# A minibinder against bacterial acylphosphatase, mutation by mutation

The starting design is a 77-residue minibinder whose three helices all touch its target, a bacterial acylphosphatase.

Target sequence: MSLVRAHFLVKGFVQGVGFRYFVLRQAAALQLNGWVRNRYNGSVEGVVEGPEAEVKEFLDRCRRGPAWAEVKEVKVQYEEPRGETTFRIRSSV

Starting design: QSLEERKRKAMENIRRSMERPRKFFMRKKKELGMGAEGKEATAEFIENQQMAQKRVEAIAAGDEDALKAQEKEAAEQ

A model of the two together, with the target as the first chain:
């Protein structure tokens, strides 16, 4: 259907709690592409690309997070799709 | 501010930034144990500790990009 791309920023106690691995599993389960990384300010940032319904479900899963995390906020900005073909963890910044 | 003072401050900022994450991690480990999510959390925590140490070492060795990156990070928060 329609392909969307979301840039997301997760705030809270979300680093050192397996959040990036959780994101990899959700992207794989929903067959989405993109990337995720830690930012040195403590947030988790990424992009996710795929059918709109699956991207929205992915973002809802991030709002809940894994049991070890305490997610306070997920900021989302939609962007033009760029044709991501994998989902990967990127270097921290 | 001298280059050595900038480096010392940046290295301290990195070490300090790991204090709250470490306390949070230890509390969760006690609460939740080491199930599958606990193993992933532990792996990420160790990776973040190693990354922080590498950042400290890079700054100590004179990596100007690493120093400037930390300084920008501190100014933002």
């Amino acid at each position: 259907m329609s392909l969307v791309r979301a840039h997301f920023l997760v705030k809270g106690f979300v680093q050192g709690v397996g959040f990036r691995y959780f994101v990899l599993r959700q992207a794989a389960a929903l067959q989405l592409n993109g990337w995720v990384r830690n930012r040195y300010n403590g947030s988790v940032e990424g992009v996710v690309e795929g059918p709109e319904a699956e991207v929205k479900e992915f973002l809802d899963r991030c709002r809940r997070g894994p049991a070890w995390a305490e997610v306070k906020e997920v900021k989302v900005q939609y962007e033009e799709p760029r044709g991501e073909t994998t989902f990967r963890i990127r270097s921290s910044v | 501010q001298s280059l050595e003072e900038r480096k010392r401050k940046a290295m301290e900022n990195i070490r300090r930034s790991m204090e709250r994450p470490r306390k949070f991690f230890m509390r969760k480990k006690k609460e939740l144990g080491m199930g599958a999510e606990g193993k992933e959390a532990t792996a990420e925590f160790i990776e973040n500790q190693q990354m922080a140490q590498k950042r400290v070492e890079a700054i100590a060795a004179g990596d100007e990009d690493a120093l400037k990156a930390q300084e920008k990070e501190a100014a933002e928060q």

Helix 1 of the binder gathers several side chains around the target's Trp68. Helix 2 lies along the target loop running from Gly16 to Gly18 and meets the helix that follows it, while helix 3 reaches the target's Tyr40.

All structures and binding effects described here are computed, not measured. Each variant is compared with its parent, the best design up to that point.

## Asn48His

Asn48, on binder helix 2, forms a hydrogen bond with the target's Asn38. With histidine in its place, predicted binding is weaker, so asparagine stays. The variant cannot be placed reliably on the target. The bulkier ring may fit poorly, but there are no dependable contacts to confirm this.

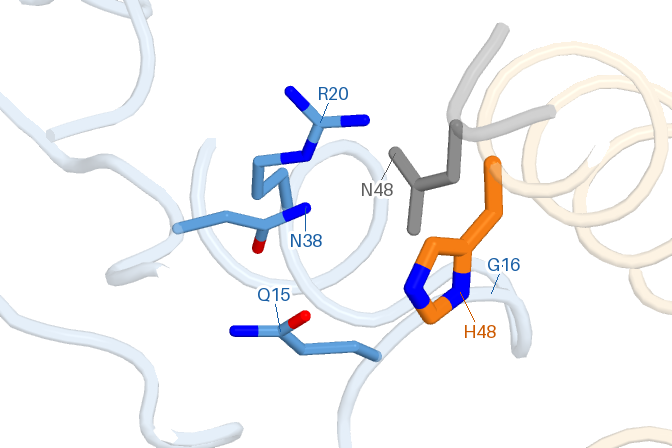
Asn48His, with the old side chain in gray, the new one in orange, and target residues Gln15, Gly16, Arg20 and Asn38 in blue. Only one of the repeated predictions is pictured each time, with dashes for its possible hydrogen bonds; some don't hold up in repeat predictions, and the text doesn't count them.

## Glu44Asp

Glu44, on helix 2, hydrogen-bonds to the target backbone at Val17, Gly18 and Phe19. It also bonds to target Asn38 and forms a salt bridge with Arg20. Shortening it to aspartate makes predicted binding much stronger, and this variant becomes the parent.

Asp44 keeps the salt bridge, shifts its hydrogen bonds to the backbone of Gly16, Val17 and Gly18, and rests against target Tyr21. Binder Lys28 gives up its salt bridge with target Glu70 and replaces binder Glu37 in bonding to the backbone of target Ala67. Consecutive backbone NH groups can cradle a negative charge, and the shorter side chain probably seats its carboxylate there with less strain.

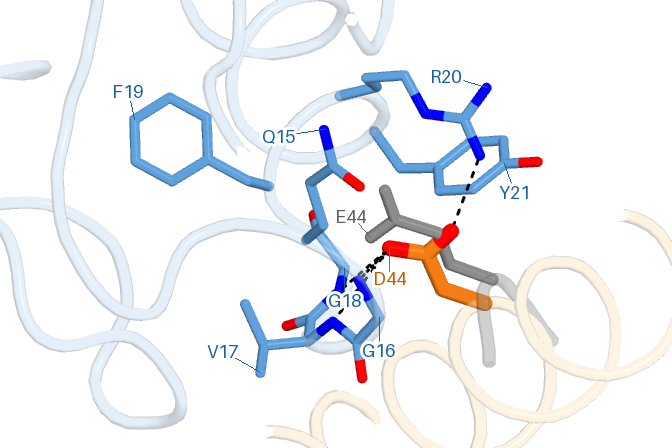
Glu44Asp beside the target stretch from Gln15 to Tyr21.

## Arg55Tyr

Farther along helix 2, Arg55 lies against the target's Tyr40. Predicted binding is much weaker with tyrosine, and the parent is kept. Tyr55 finds no lasting contact, and binder Phe24 loses touch with target Ala69. Arginine's flexible reach and positive charge may suit the target's aromatic ring better than a second, rigid ring does.

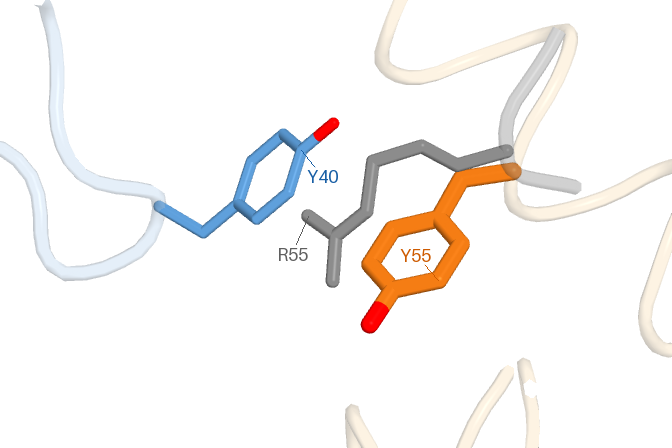
Arg55Tyr with the target's Tyr40.

## Phe24Glu

Phe24, on helix 1, nestles among target residues Phe13, Val17, Ala69 and Glu70. Glutamate here gives weaker predicted binding and is not carried forward. It retains only the packing with Phe13 and brings a negative charge close to Glu70. Lost nonpolar contact and charge repulsion likely outweigh the new contacts that binder Glu37 makes with target Arg25, Pro66 and Ala67.

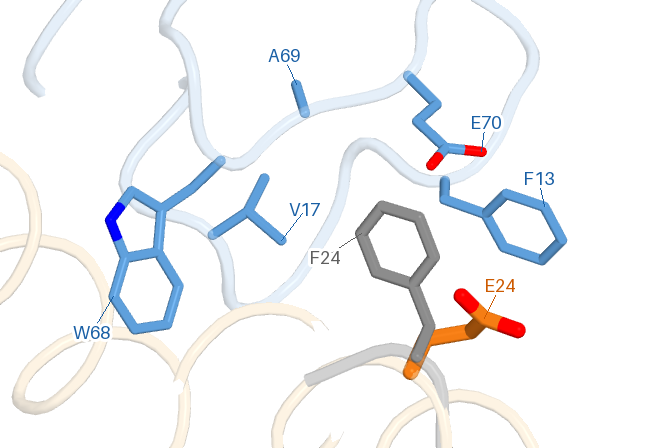
Phe24Glu among target residues Phe13, Val17, Trp68, Ala69 and Glu70.

## Arg16Lys

Arg16, on binder helix 1, has no consistent contact with the target. Swapping it for lysine leaves predicted binding about the same, and the parent stands. Lysine also stays clear of the target, so a swap that preserves charge presumably has little to disturb.

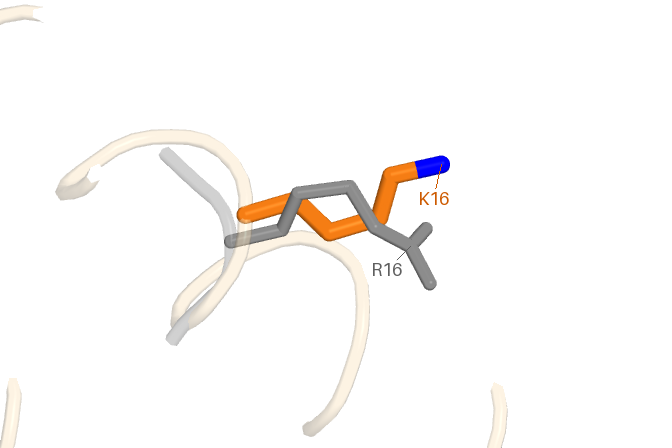
Arg16Lys, with no target residue near enough to draw.

## Glu73Ala

Glu73, on helix 3, leans on the target's Tyr40. Predicted binding is stronger with alanine, and the mutation joins Glu44Asp in the parent.

Ala73 touches both Tyr40 and Asn41 of the target. Binder Ala69 now meets Tyr40 too, and binder Glu76 hydrogen-bonds to Asn41. The small side chain seems to let helix 3 settle closer to this loop, even though binder Lys72 ends up near the like charge of target Arg39.

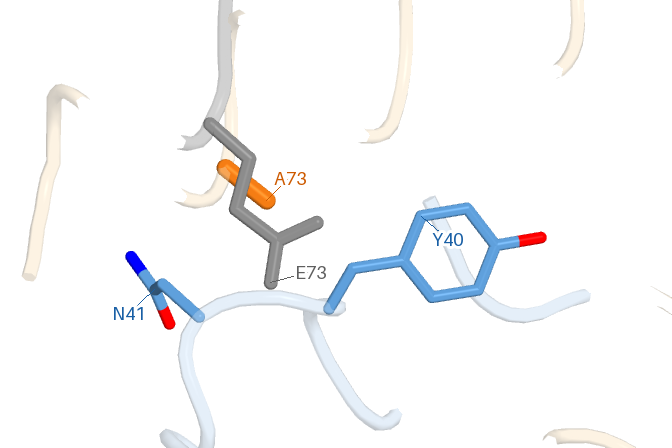
Glu73Ala next to target Tyr40 and Asn41.

## Met51Glu

Met51 sits on helix 2 without a regular partner on the target. With glutamate, predicted binding is essentially unchanged, so methionine remains. Glu51 only grazes target Ser92, while binder Phe24 loses its contact with target Ala69. Neither difference appears to matter much.

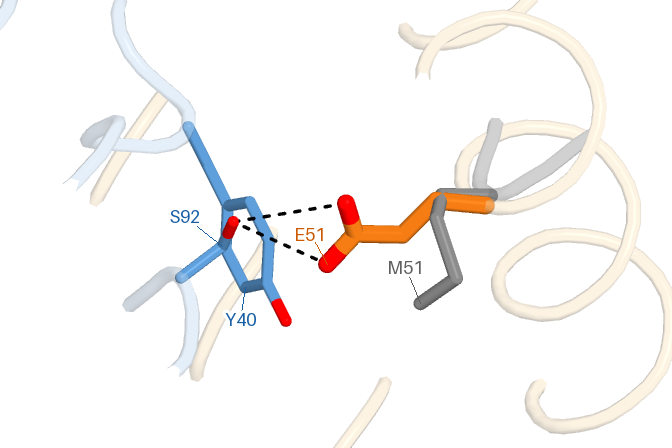
Met51Glu with target Tyr40 and Ser92.

## Lys29Leu

Lys29 is one of the helix 1 residues around the target's Trp68. Leucine yields similar predicted binding and is not adopted. It lies against the same ring, which suggests that a hydrocarbon surface is enough here. Contacts from binder Glu47 to target Tyr21 and from binder Asn48 to target Gly16 disappear at no evident net cost.

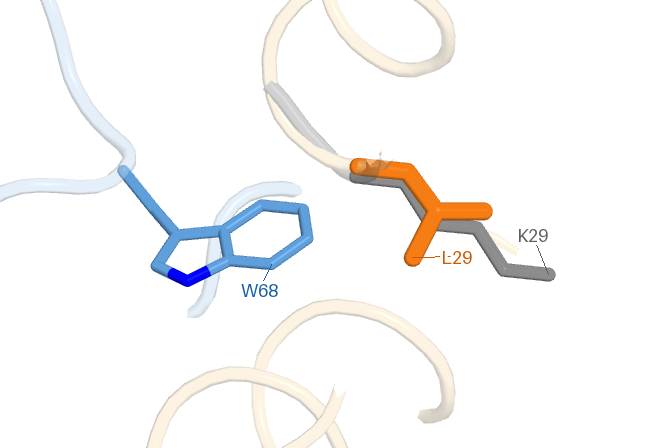
Lys29Leu beside the target's Trp68.

## Pro21Lys

Pro21, on binder helix 1, just brushes the target's Phe13. Lysine makes predicted binding stronger, and this variant takes over as parent.

Lys21 reaches target Gln15 and forms a hydrogen bond, while the bond from binder Glu47 to target Tyr21 is lost. The new polar contact may explain the gain. Removing proline, which cannot donate a backbone hydrogen bond, could also steady the helix.

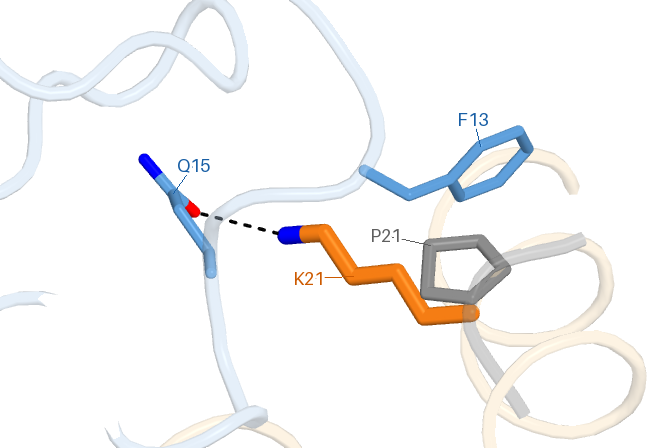
Pro21Lys near target Phe13 and Gln15.

## Asp44Pro

Binder Asp44 holds the target backbone from Gly16 to Gly18 and pairs with Arg20. When proline replaces it, predicted binding is much weaker, and aspartate is retained. No trustworthy bound arrangement emerges, so the reason must be inferred from chemistry: proline has no carboxylate for the loop or the arginine, and it may distort helix 2.

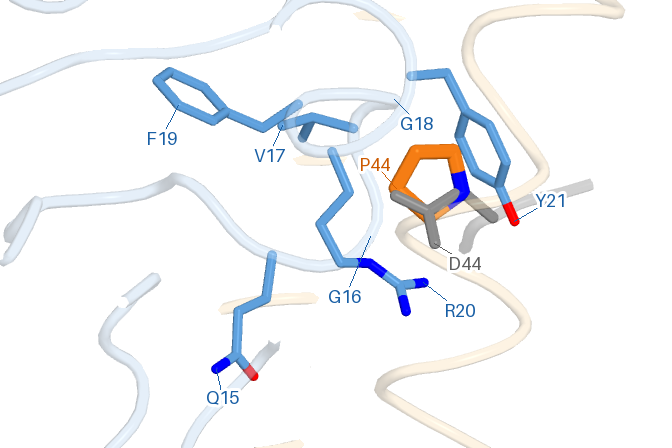
Asp44Pro laid onto the parent's pose, with target residues Gln15 to Tyr21.

## Lys21Tyr

In the parent, Lys21 hydrogen-bonds to the target's Gln15. Tyrosine leads to weaker predicted binding, so lysine stays. The new ring rests on target Phe13, and the hydrogen bond is gone. Both proline and tyrosine touch Phe13 and trail lysine, suggesting that Gln15 is the more useful partner for this position.

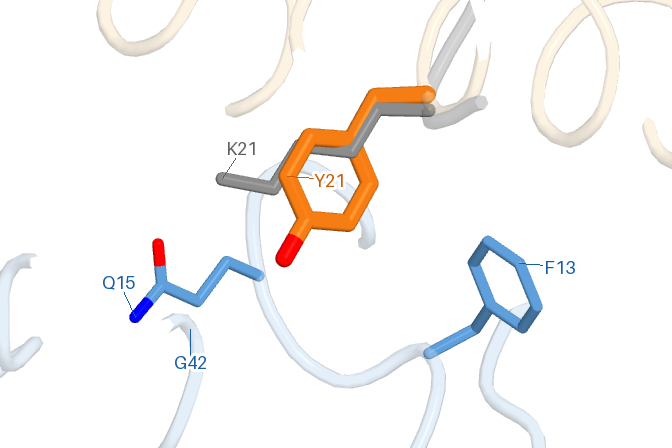
Lys21Tyr with target Phe13, Gln15 and Gly42.

## Met11Arg

Met11, early in helix 1, makes no sustained contact with the target. Predicted binding hardly moves with arginine, and the parent is unchanged. Arg11 finds no partner either, so its added charge probably lies too far away to count.

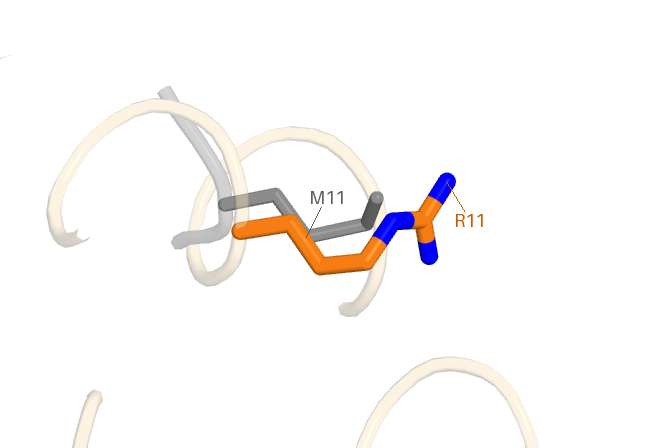
Met11Arg, with no target residue within drawing distance.

## Phe45Asp

Phe45, on helix 2, covers the target's Gly16. The aspartate variant shows much weaker predicted binding and is set aside.

Asp45 scarcely reaches Gly16. The losses extend across the binder: Lys28 no longer bonds to target Ala67, Asn48 leaves target Gly16, and Ala69 leaves target Tyr40. Glycine exposes backbone on which a broad ring can lie. Aspartate likely removes that support, and it also places a second negative charge beside binder Asp44.

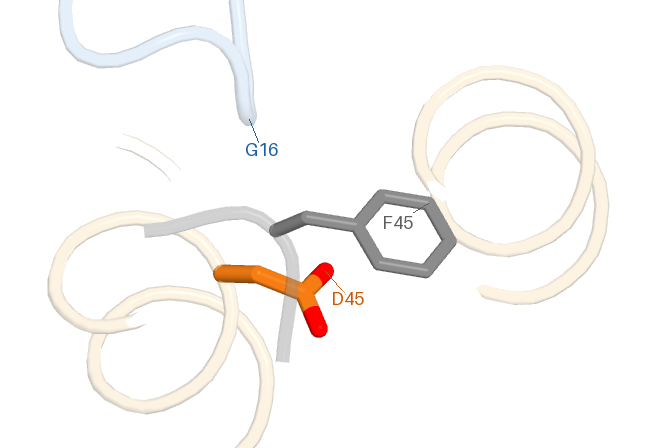
Phe45Asp with the target's Gly16.

## Ala36Pro

Ala36, near the start of helix 2, has no stable target contact. Proline leaves predicted binding about level and is not taken forward. It makes no lasting contact either, and is probably tolerated because the first turn of a helix does not need its backbone NH groups for helical bonding.

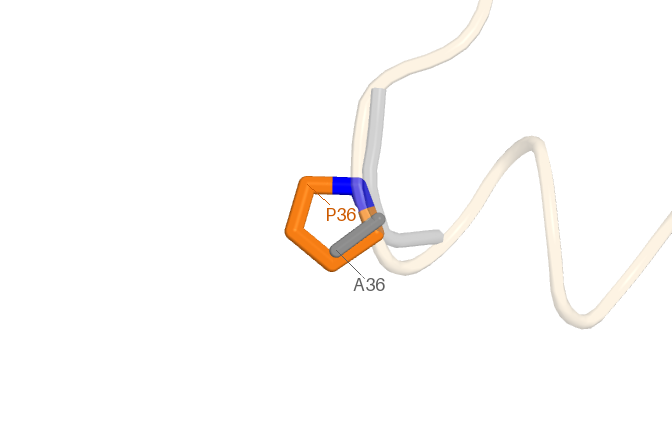
Ala36Pro, with no target residue close enough to show.

## Ala41Phe

Ala41, on helix 2, tucks against the target's Val17 and Trp68. Predicted binding becomes much weaker with phenylalanine, so alanine is kept.

Phe41 touches the same two residues, but binder helix 1 suffers: Lys21, Phe24 and Phe25 lose their contacts with target Gln15, Glu70 and Trp68, respectively. The large ring probably wedges that helix away, and a new salt bridge from binder Glu37 to target Arg25 does not compensate.

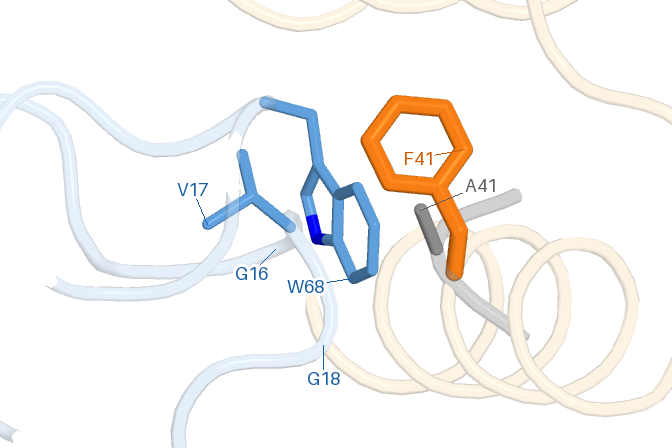
Ala41Phe among target Gly16, Val17, Gly18 and Trp68.

## Glu40Trp

Glu40, on helix 2, lies against target Tyr21 and forms a salt bridge with target Arg25. With tryptophan, predicted binding is about the same, and the parent is retained. Trp40 keeps the Tyr21 contact without the salt bridge. Either that bridge contributes little or the larger ring makes up for it.

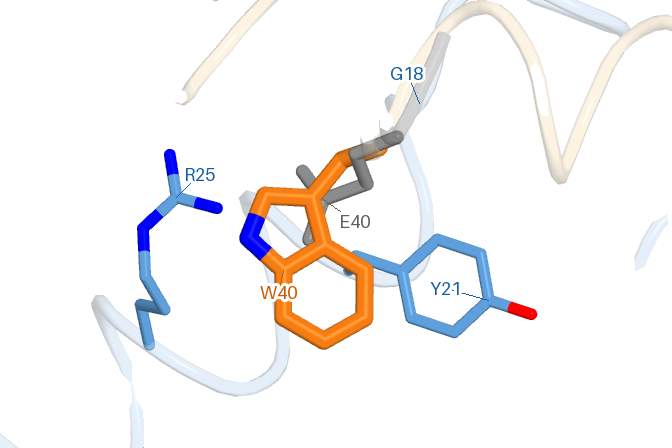
Glu40Trp with target Gly18, Tyr21 and Arg25.

## Pro21Lys/Glu44Asp/Glu73Ala

The best design overall carries Pro21Lys/Glu44Asp/Glu73Ala. Its predicted binding is much stronger than that of the starting design, and its interface is modelled with confidence.

Final design: QSLEERKRKAMENIRRSMERKRKFFMRKKKELGMGAEGKEATADFIENQQMAQKRVEAIAAGDEDALKAQEKAAAEQ

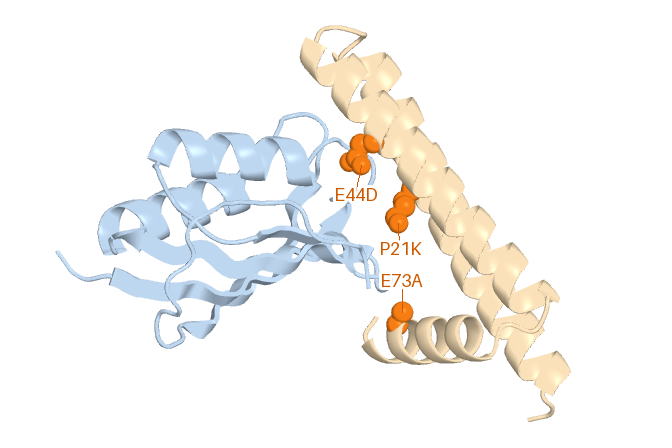
The whole final complex, with the target in pale blue, the binder in pale orange and the Pro21Lys/Glu44Asp/Glu73Ala side chains as orange spheres.

## What this target wants from a binder

Above all, the predictions favor a short carboxylate at binder position 44, facing the target's Gly16 to Gly18 backbone and Arg20. Around it, they favor a small residue at 41 and phenylalanine at 45 and 24, covering target Gly16 and the Phe13/Val17 patch respectively.

Toward the edges, the preferred binder residues are lysine at 21 to reach target Gln15, arginine at 55 against target Tyr40, and alanine at 73 beside that same loop. Binder positions 11, 16, 29, 36, 40 and 51 each tolerate the one replacement tried, without a predicted gain.

The predictions argue against bulk at 41, acidic residues at 24 or 45, proline at 44, histidine at 48, and tyrosine at 21 or 55.